Client: Which surface does this nanobody cover on its target, the core-binding domain of the tyrosine recombinase XerC from Methylobacterium nodulans?

Target sequence: PDLREAAAAWLAVLKTERRFSENTVEAYGRDLRQFLAHLARSGAAPDIPALVALKPRDLRAFMAARRAEGVSGRSLMRALAALRSFARHLD

Starting nanobody: QVQLVESGGALVQPGGSLRLSCAASGFISRNYLMRWYRQAPGKEREWVATILGPTNIIAYEDSVKGRFTISRDDARNTVYLQMNSLKPEDTAVYYCAKGTLVSALFGESASWGQGTQVTVSS

Here is the predicted structure of the unmutated complex.
């Protein structure tokens, strides 16, 4: 499936099977979109193979960029949880 | 629980080719991720290539794209790394690992075998 379809399926699973609140699902979706936007700044919009190619330094670069934009530590921790949740979904 | 054994490393001249094998023992689910890493003397271990699950989604480190090909033979429980157009910079001990996208992205520890030595020397 393409990345958009995978993201939609992931959020649906969080809502229906995991019973996350609507606010949490919306926040996780926003966190993923922010990460994908970060990756897209260096070129073409990412696809799933691009995500499979990522390394820990790519995640660290995203976190550093978000901190430079003034994002709080709590929000960064939430973004990491969302990204881990999405990665687990793809696994 | 799964044991992975790498083989096929050798001494080759620049421009040469090698095929590495990663043989697995025990049960292997079709829904997991197999990766190759390499470690050159004095350097940290680095990711080389990944093949994900039954969909065969594949990714390569930039320096090996177009030269290396990862593949699976599910009947033999074996993952291969075909290495063409080898360069001295490819000299390293090569390791395979079974893992997940989570472990790859978040830098989580993996078990490493003894590896197989690849030496590219003029």
């Amino acid at each position: 499936p393409d990345l958009r379809e995978a993201a939609a399926a992931w959020l649906a699973v969080l809502k229906t099977e995991r019973r996350f609140s609507e606010n949490t699902v919306e926040a996780y979706g926003r966190d993923l979109r922010q990460f994908l936007a970060h990756l897209a700044r260096s070129g073409a919009a990412p696809d799933i193979p691009a995500l499979v190619a990522l390394k820990p330094r790519d995640l660290r670069a995203f976190m550093a960029a978000r901190r430079a934009e003034g994002v709080s530590g709590r929000s960064l921790m939430r973004a990491l949880a969302a990204l881990r949740s999405f990665a687990r979904h793809l696994d | 629980q799964v044991q992975l054994v790498e083989s096929g490393g050798a001494l080759v001249q620049p421009g040469g080719s090698l095929r590495l094998s990663c043989a697995a023992s025990g049960f292997i689910s079709r829904n997991y991720l197999m990766r190759w890493y390499r470690q050159a003397p004095g350097k940290e271990r680095e990711w080389v290539a990944t093949i994900l699950g039954p969909t065969n989604i594949i990714a390569y480190e930039d320096s090996v794209k177009g030269r290396f090909t990862i593949s699976r033979d599910d009947a033999r429980n074996t993952v291969y790394l075909q290495m063409n157009s080898l360069k001295p910079e490819d000299t390293a001990v090569y390791y395979c690992a079974k893992g997940t996208l989570v472990s790859a992205l978040f830098g989580e520890s993996a078990s490493w075998g003894q590896g197989t030595q690849v030496t590219v020397s003029s």

Consultant: A mostly helical, largely hydrophobic patch, spanning target residues Ile48 to Leu59 and Leu80 to Asp91. Numbering is sequential along each chain. All structures and binding effects here are computed, with no experimental test.

Client: The first trial is p.Phe106Trp, in the binder's CDR3. Does it lose affinity?

Consultant: No, predicted affinity is preserved. Tryptophan keeps phenylalanine's contacts with target Leu59, Leu83 and Arg84 and adds Leu80, but binder Thr100 and Leu105 lose contacts, perhaps offsetting that. The template, meaning the best design so far, stays unchanged.

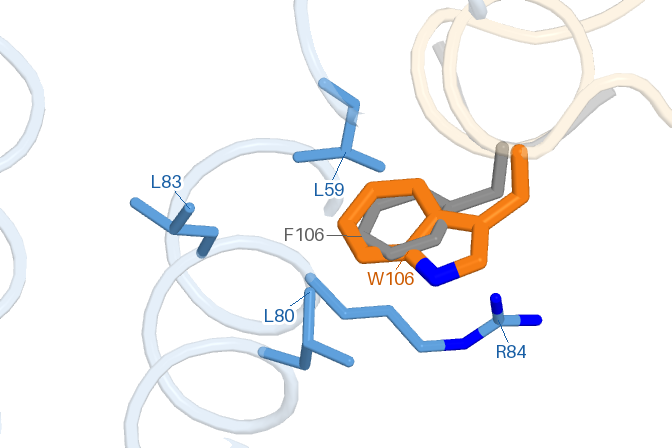
Mutation p.Phe106Trp, with the old side chain gray, the new orange, and target Leu59, Leu80, Leu83 and Arg84 blue. Each close-up shows one of several predicted models, with close polar atoms joined by dashes; the discussion ignores those that don't recur across predictions.

Client: Does p.Leu52Trp, in CDR2, enhance affinity over the template?

Consultant: Yes, modeled affinity is enhanced. Leucine only grazes target Val52, whereas tryptophan rests against Ile48, Val52 and Leu90, its broad ring probably covering hydrophobic surface that leucine misses. This becomes the template.

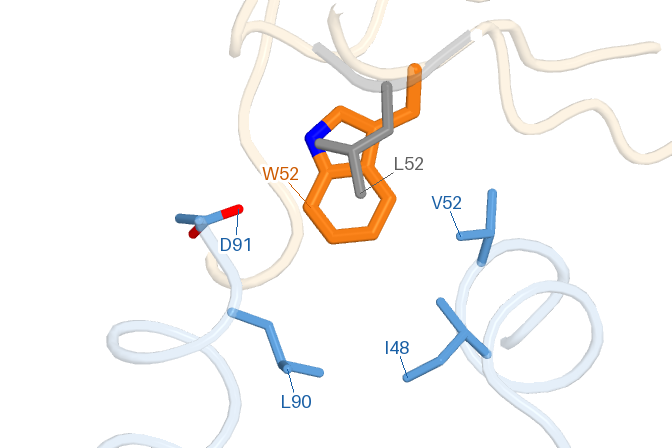
Mutation p.Leu52Trp with target Ile48, Val52, Leu90 and Asp91.

Client: Imagine the template with p.Trp52Phe/p.Leu105Ile. How does its affinity compare?

Consultant: It is predicted higher, and both mutations carry forward. The smaller ring keeps target Val52 and Leu90 and trades Ile48 for Asp91. In CDR3, isoleucine keeps target Leu54 but loses Leu59. The fit may be better, though neither mutation can be credited alone.

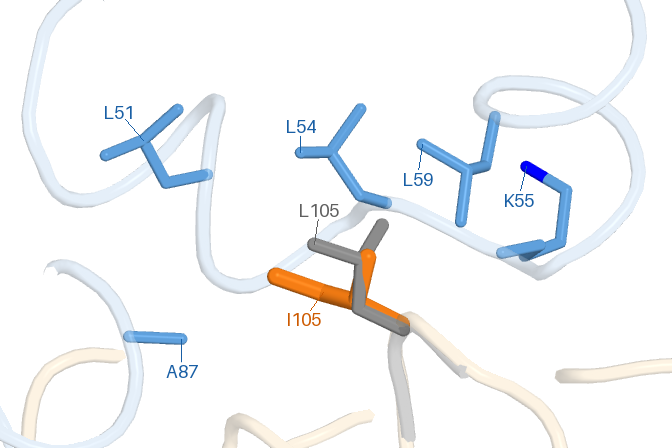
Mutation p.Leu105Ile with target Leu51, Leu54 and Leu59.

Client: Does p.Val102Ala, in CDR3, lose affinity?

Consultant: Yes, computed affinity falls, so valine stays. Alanine keeps the backbone hydrogen bond to target Asp91 but seems too short to reach Arg84, Ala87 and Arg88 as valine does. Binder Arg35 also loses its hydrogen bonds to the target backbone.

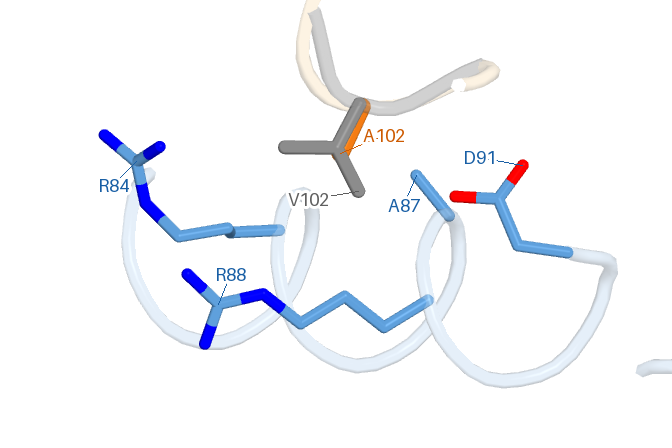
Mutation p.Val102Ala with target Arg84, Ala87, Arg88 and Asp91.

Client: Does p.Thr50Met, in CDR2, improve on the template?

Consultant: No, expected affinity is greatly diminished, and threonine remains. Threonine lies against target Val52, while methionine touches Ala53 too. The added contact doesn't explain the drop; a long side chain may fit poorly here.

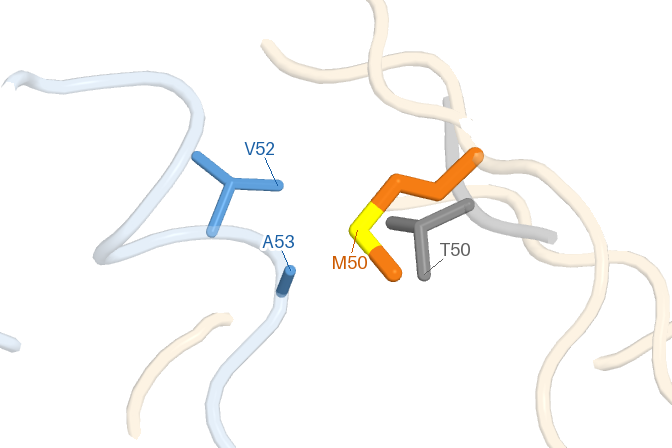
Mutation p.Thr50Met with target Val52 and Ala53.

Client: Suppose the only difference is p.Thr50Ile. How does that compare?

Consultant: Predicted affinity is lower than the template's, so it is dropped. Isoleucine still meets target Val52, but binder Ile57 loses target Ile48, and binder Ala59 loses target Ala53. Both replacements suggest little room beyond threonine's size.

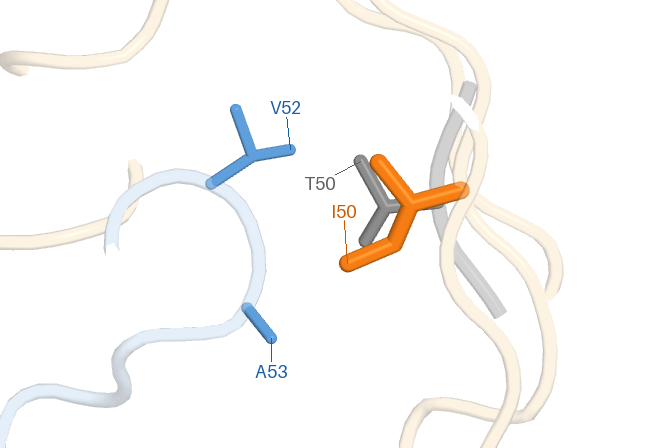
Mutation p.Thr50Ile with target Val52 and Ala53.

Client: Does p.Thr100Asp, in CDR3, cost affinity?

Consultant: Yes, modeled affinity is lost, and threonine is kept. Both residues lie against target Asp91, but aspartate brings a negative charge close to another, which probably causes repulsion.

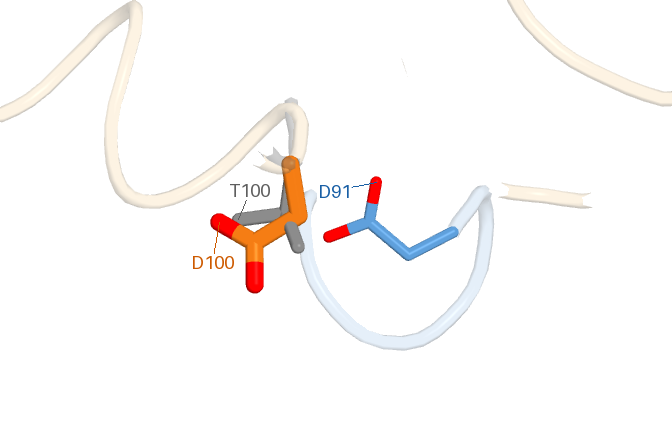
Mutation p.Thr100Asp with target Asp91.

Client: Is affinity enhanced by p.Thr55Arg, in CDR2?

Consultant: Yes, in the prediction, and arginine joins the template. Threonine has no lasting target contact, and arginine merely brushes target Pro1, so the contacts offer little explanation.

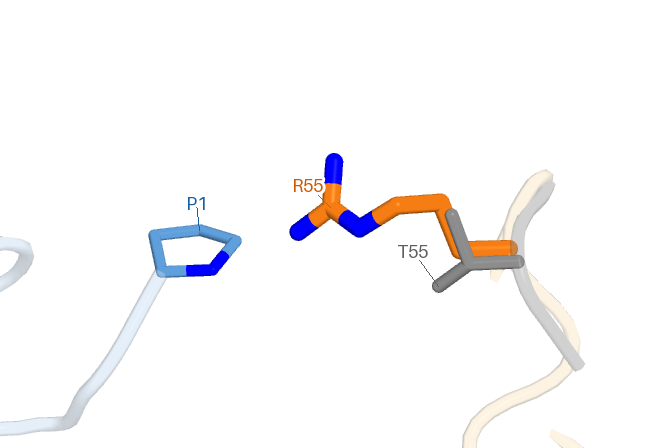
Mutation p.Thr55Arg with target Pro1.

Client: Picture p.Val102Ala on this newer template. How does it compare?

Consultant: Computed affinity is again lower, and valine stays. The backbone bond to target Asp91 survives, but contacts with Ala87 and Arg88 vanish, and binder framework residue Trp47 loses target Lys55. The repeat suggests that valine's side chain matters in itself.

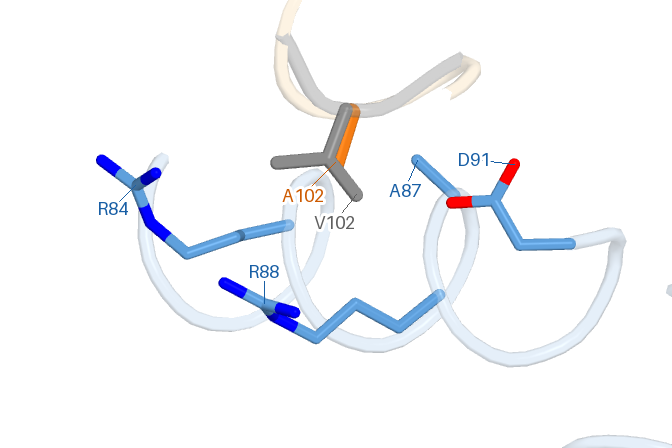
Mutation p.Val102Ala with target Arg84, Ala87, Arg88 and Asp91.

Client: Does p.Phe52Leu/p.Ile105Leu, restoring both starting residues, lose affinity?

Consultant: Yes, a large loss is predicted, so the template stands. Binder Leu105 adds target Leu59 to Leu54, but binder Leu52 only skims target Val52 and Asp91, where phenylalanine sits firmly. Binder Arg35 also loses its hydrogen bonds. That fits a preference for a ring at position 52, although this trial doesn't separate the mutations.

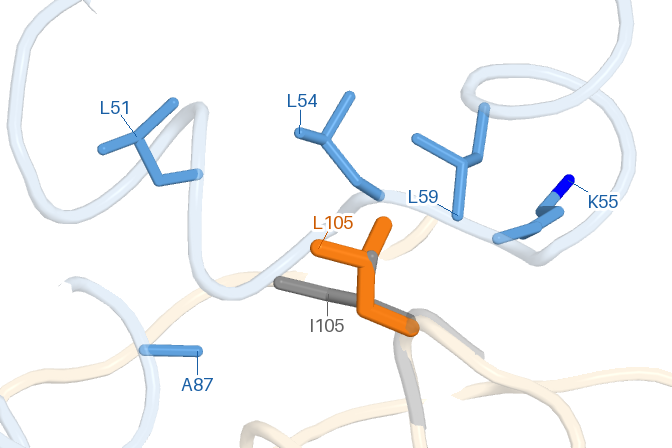
Mutation p.Ile105Leu with target Leu51, Leu54 and Leu59.

Client: Does p.Leu101Asn, in CDR3, bind more tightly than the template?

Consultant: No, predicted affinity is sharply diminished, and leucine is retained. Leucine nestles against target Ala87 and Leu90 while its backbone bonds to Asp91. With asparagine, the binder cannot be placed reliably, so its contacts are unknown. A polar amide plausibly suits this hydrophobic spot poorly.

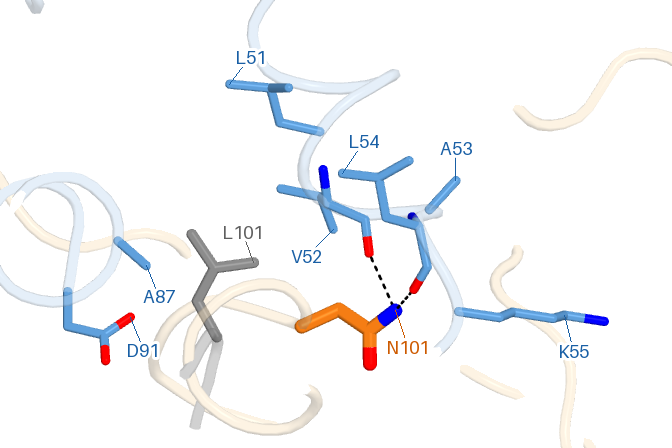
Mutation p.Leu101Asn with target Val52, Leu54, Ala87 and Asp91.

Client: Imagine only p.Ile28Thr, in CDR1. What happens to affinity?

Consultant: It is modeled higher, making this the template. Neither residue steadily touches the target. Elsewhere, binder Thr100 gains contact with target Asp91, and binder Ile105 with target Leu59, so the effect may be indirect.

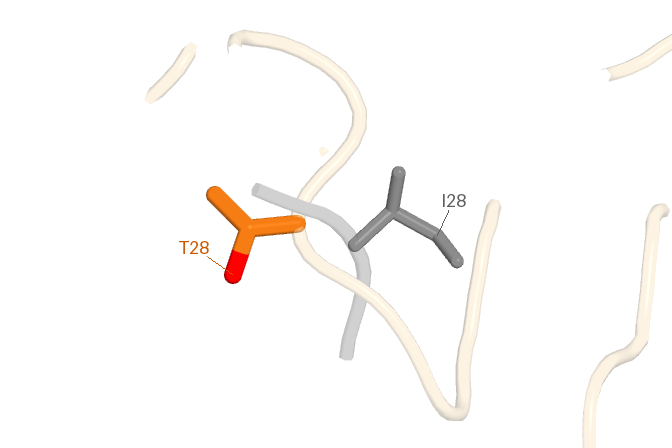
Mutation p.Ile28Thr, with no target residue near enough to draw.

Client: Does p.Arg35Lys, in CDR1, lose affinity?

Consultant: Yes, expected affinity drops, so arginine stays. Arginine hydrogen-bonds to the backbone of target Val52 and Leu54, whereas lysine makes no stable contact. Since both are positive, arginine's reach and branched hydrogen-bonding tip probably make the difference.

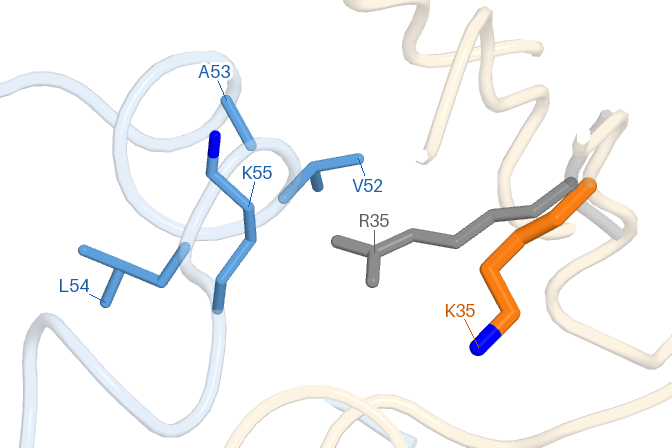
Mutation p.Arg35Lys with target Val52, Ala53, Leu54 and Lys55.

Client: Does p.Ser109Gly, in CDR3, enhance affinity?

Consultant: No, predicted affinity is comparable, and the template keeps serine. Neither residue engages the target consistently. Binder Thr50 and Leu101 gain interactions with target Val52, without evident benefit.

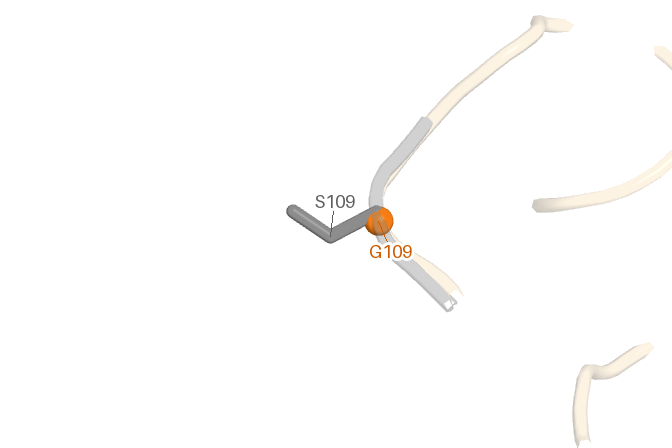
Mutation p.Ser109Gly, with no target residue near enough to draw.

Client: Consider p.Leu101Ile/p.Ile105Pro, both in CDR3. How does that compare?

Consultant: Computed affinity is far lower, and neither is kept. In the template these positions touch target Ala87, Leu90, Asp91, Leu54 and Leu59; the variant has no dependable bound arrangement. Branching near the backbone at 101, proline's rigidity at 105, or both may distort the loop.

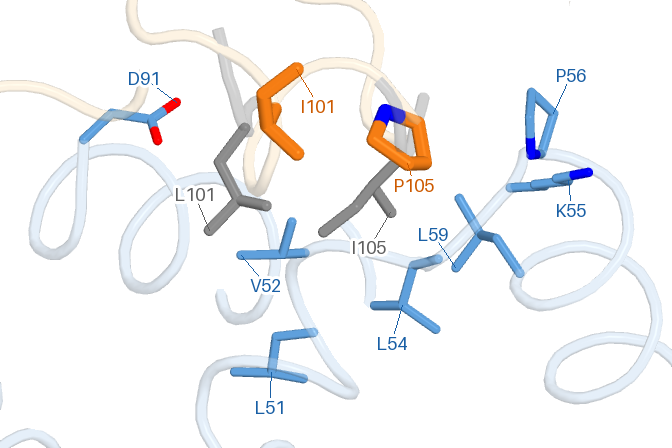
Mutations p.Leu101Ile/p.Ile105Pro with target Val52, Leu54, Leu59 and Asp91.

Client: Does p.Thr100Asn lose affinity?

Consultant: Yes, modeled affinity declines, and threonine remains. Asparagine touches target Asp91 as threonine does, so contacts don't explain it. Because a neutral replacement also loses, repulsion may be only part of aspartate's problem; threonine's shape may matter too.

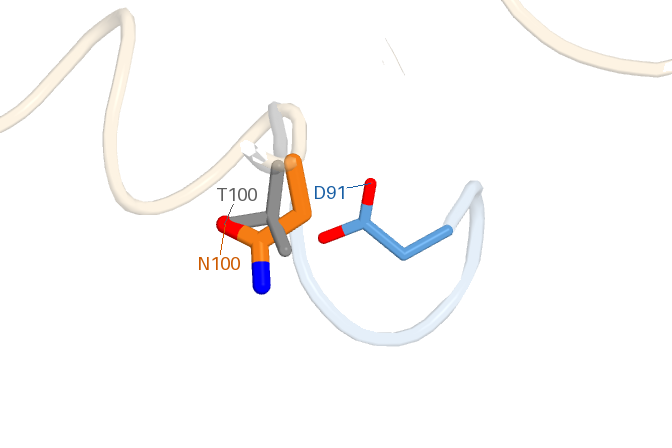
Mutation p.Thr100Asn with target Asp91.

Client: Does p.Ile57Phe, in CDR2, show enhanced affinity?

Consultant: No, it is predicted to be comparable, so isoleucine stays. Phenylalanine keeps target Ile48 and Pro49 but loses Val52, while binder Phe52 gains target Leu90, possibly an even exchange.

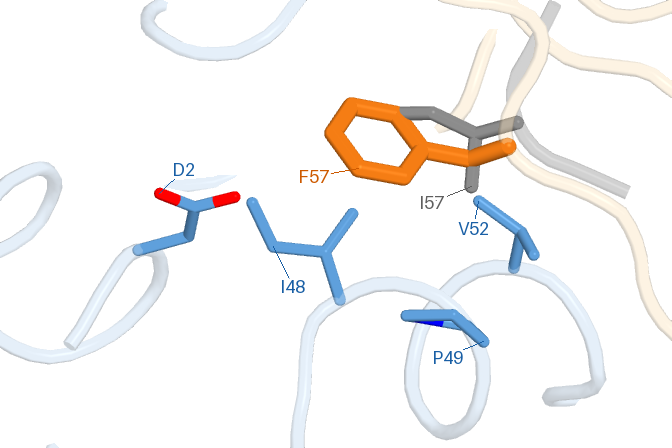
Mutation p.Ile57Phe with target Ile48, Pro49 and Val52.

Client: Which design comes out best overall?

Consultant: The one carrying p.Ile28Thr/p.Leu52Phe/p.Thr55Arg/p.Leu105Ile. It is predicted to bind far better than the start, with a confidently modeled interface.

Its sequence: QVQLVESGGALVQPGGSLRLSCAASGFTSRNYLMRWYRQAPGKEREWVATIFGPRNIIAYEDSVKGRFTISRDDARNTVYLQMNSLKPEDTAVYYCAKGTLVSAIFGESASWGQGTQVTVSS

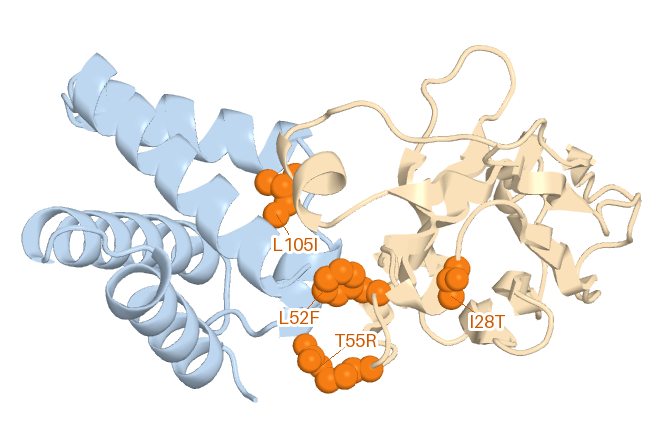
The final complex, with the target pale blue, the binder pale orange, and side chains that differ from the start as orange spheres.

Client: What does this target want from a binder?

Consultant: The predictions favor a hydrophobic CDR3: Leu101 against target Ala87 and Leu90, Val102 against target Arg84, Ala87 and Arg88, and both bonding through their backbones to target Asp91. Binder Ile105 and Phe106 cover the neighboring target leucines, while binder Glu108 forms a salt bridge with target Arg84.

Around target Val52, they favor an aromatic ring at binder position 52, a compact threonine at 50, and arginine at 35 to bond with the target backbone. Binder Thr28 and Arg55 help for unclear reasons, and larger hydrophobic residues at 57 and 106 are tolerated without gain.

They disfavor extra bulk at binder position 50, lysine at 35, aspartate or asparagine at 100, asparagine at 101, alanine at 102, and isoleucine at 101 combined with proline at 105.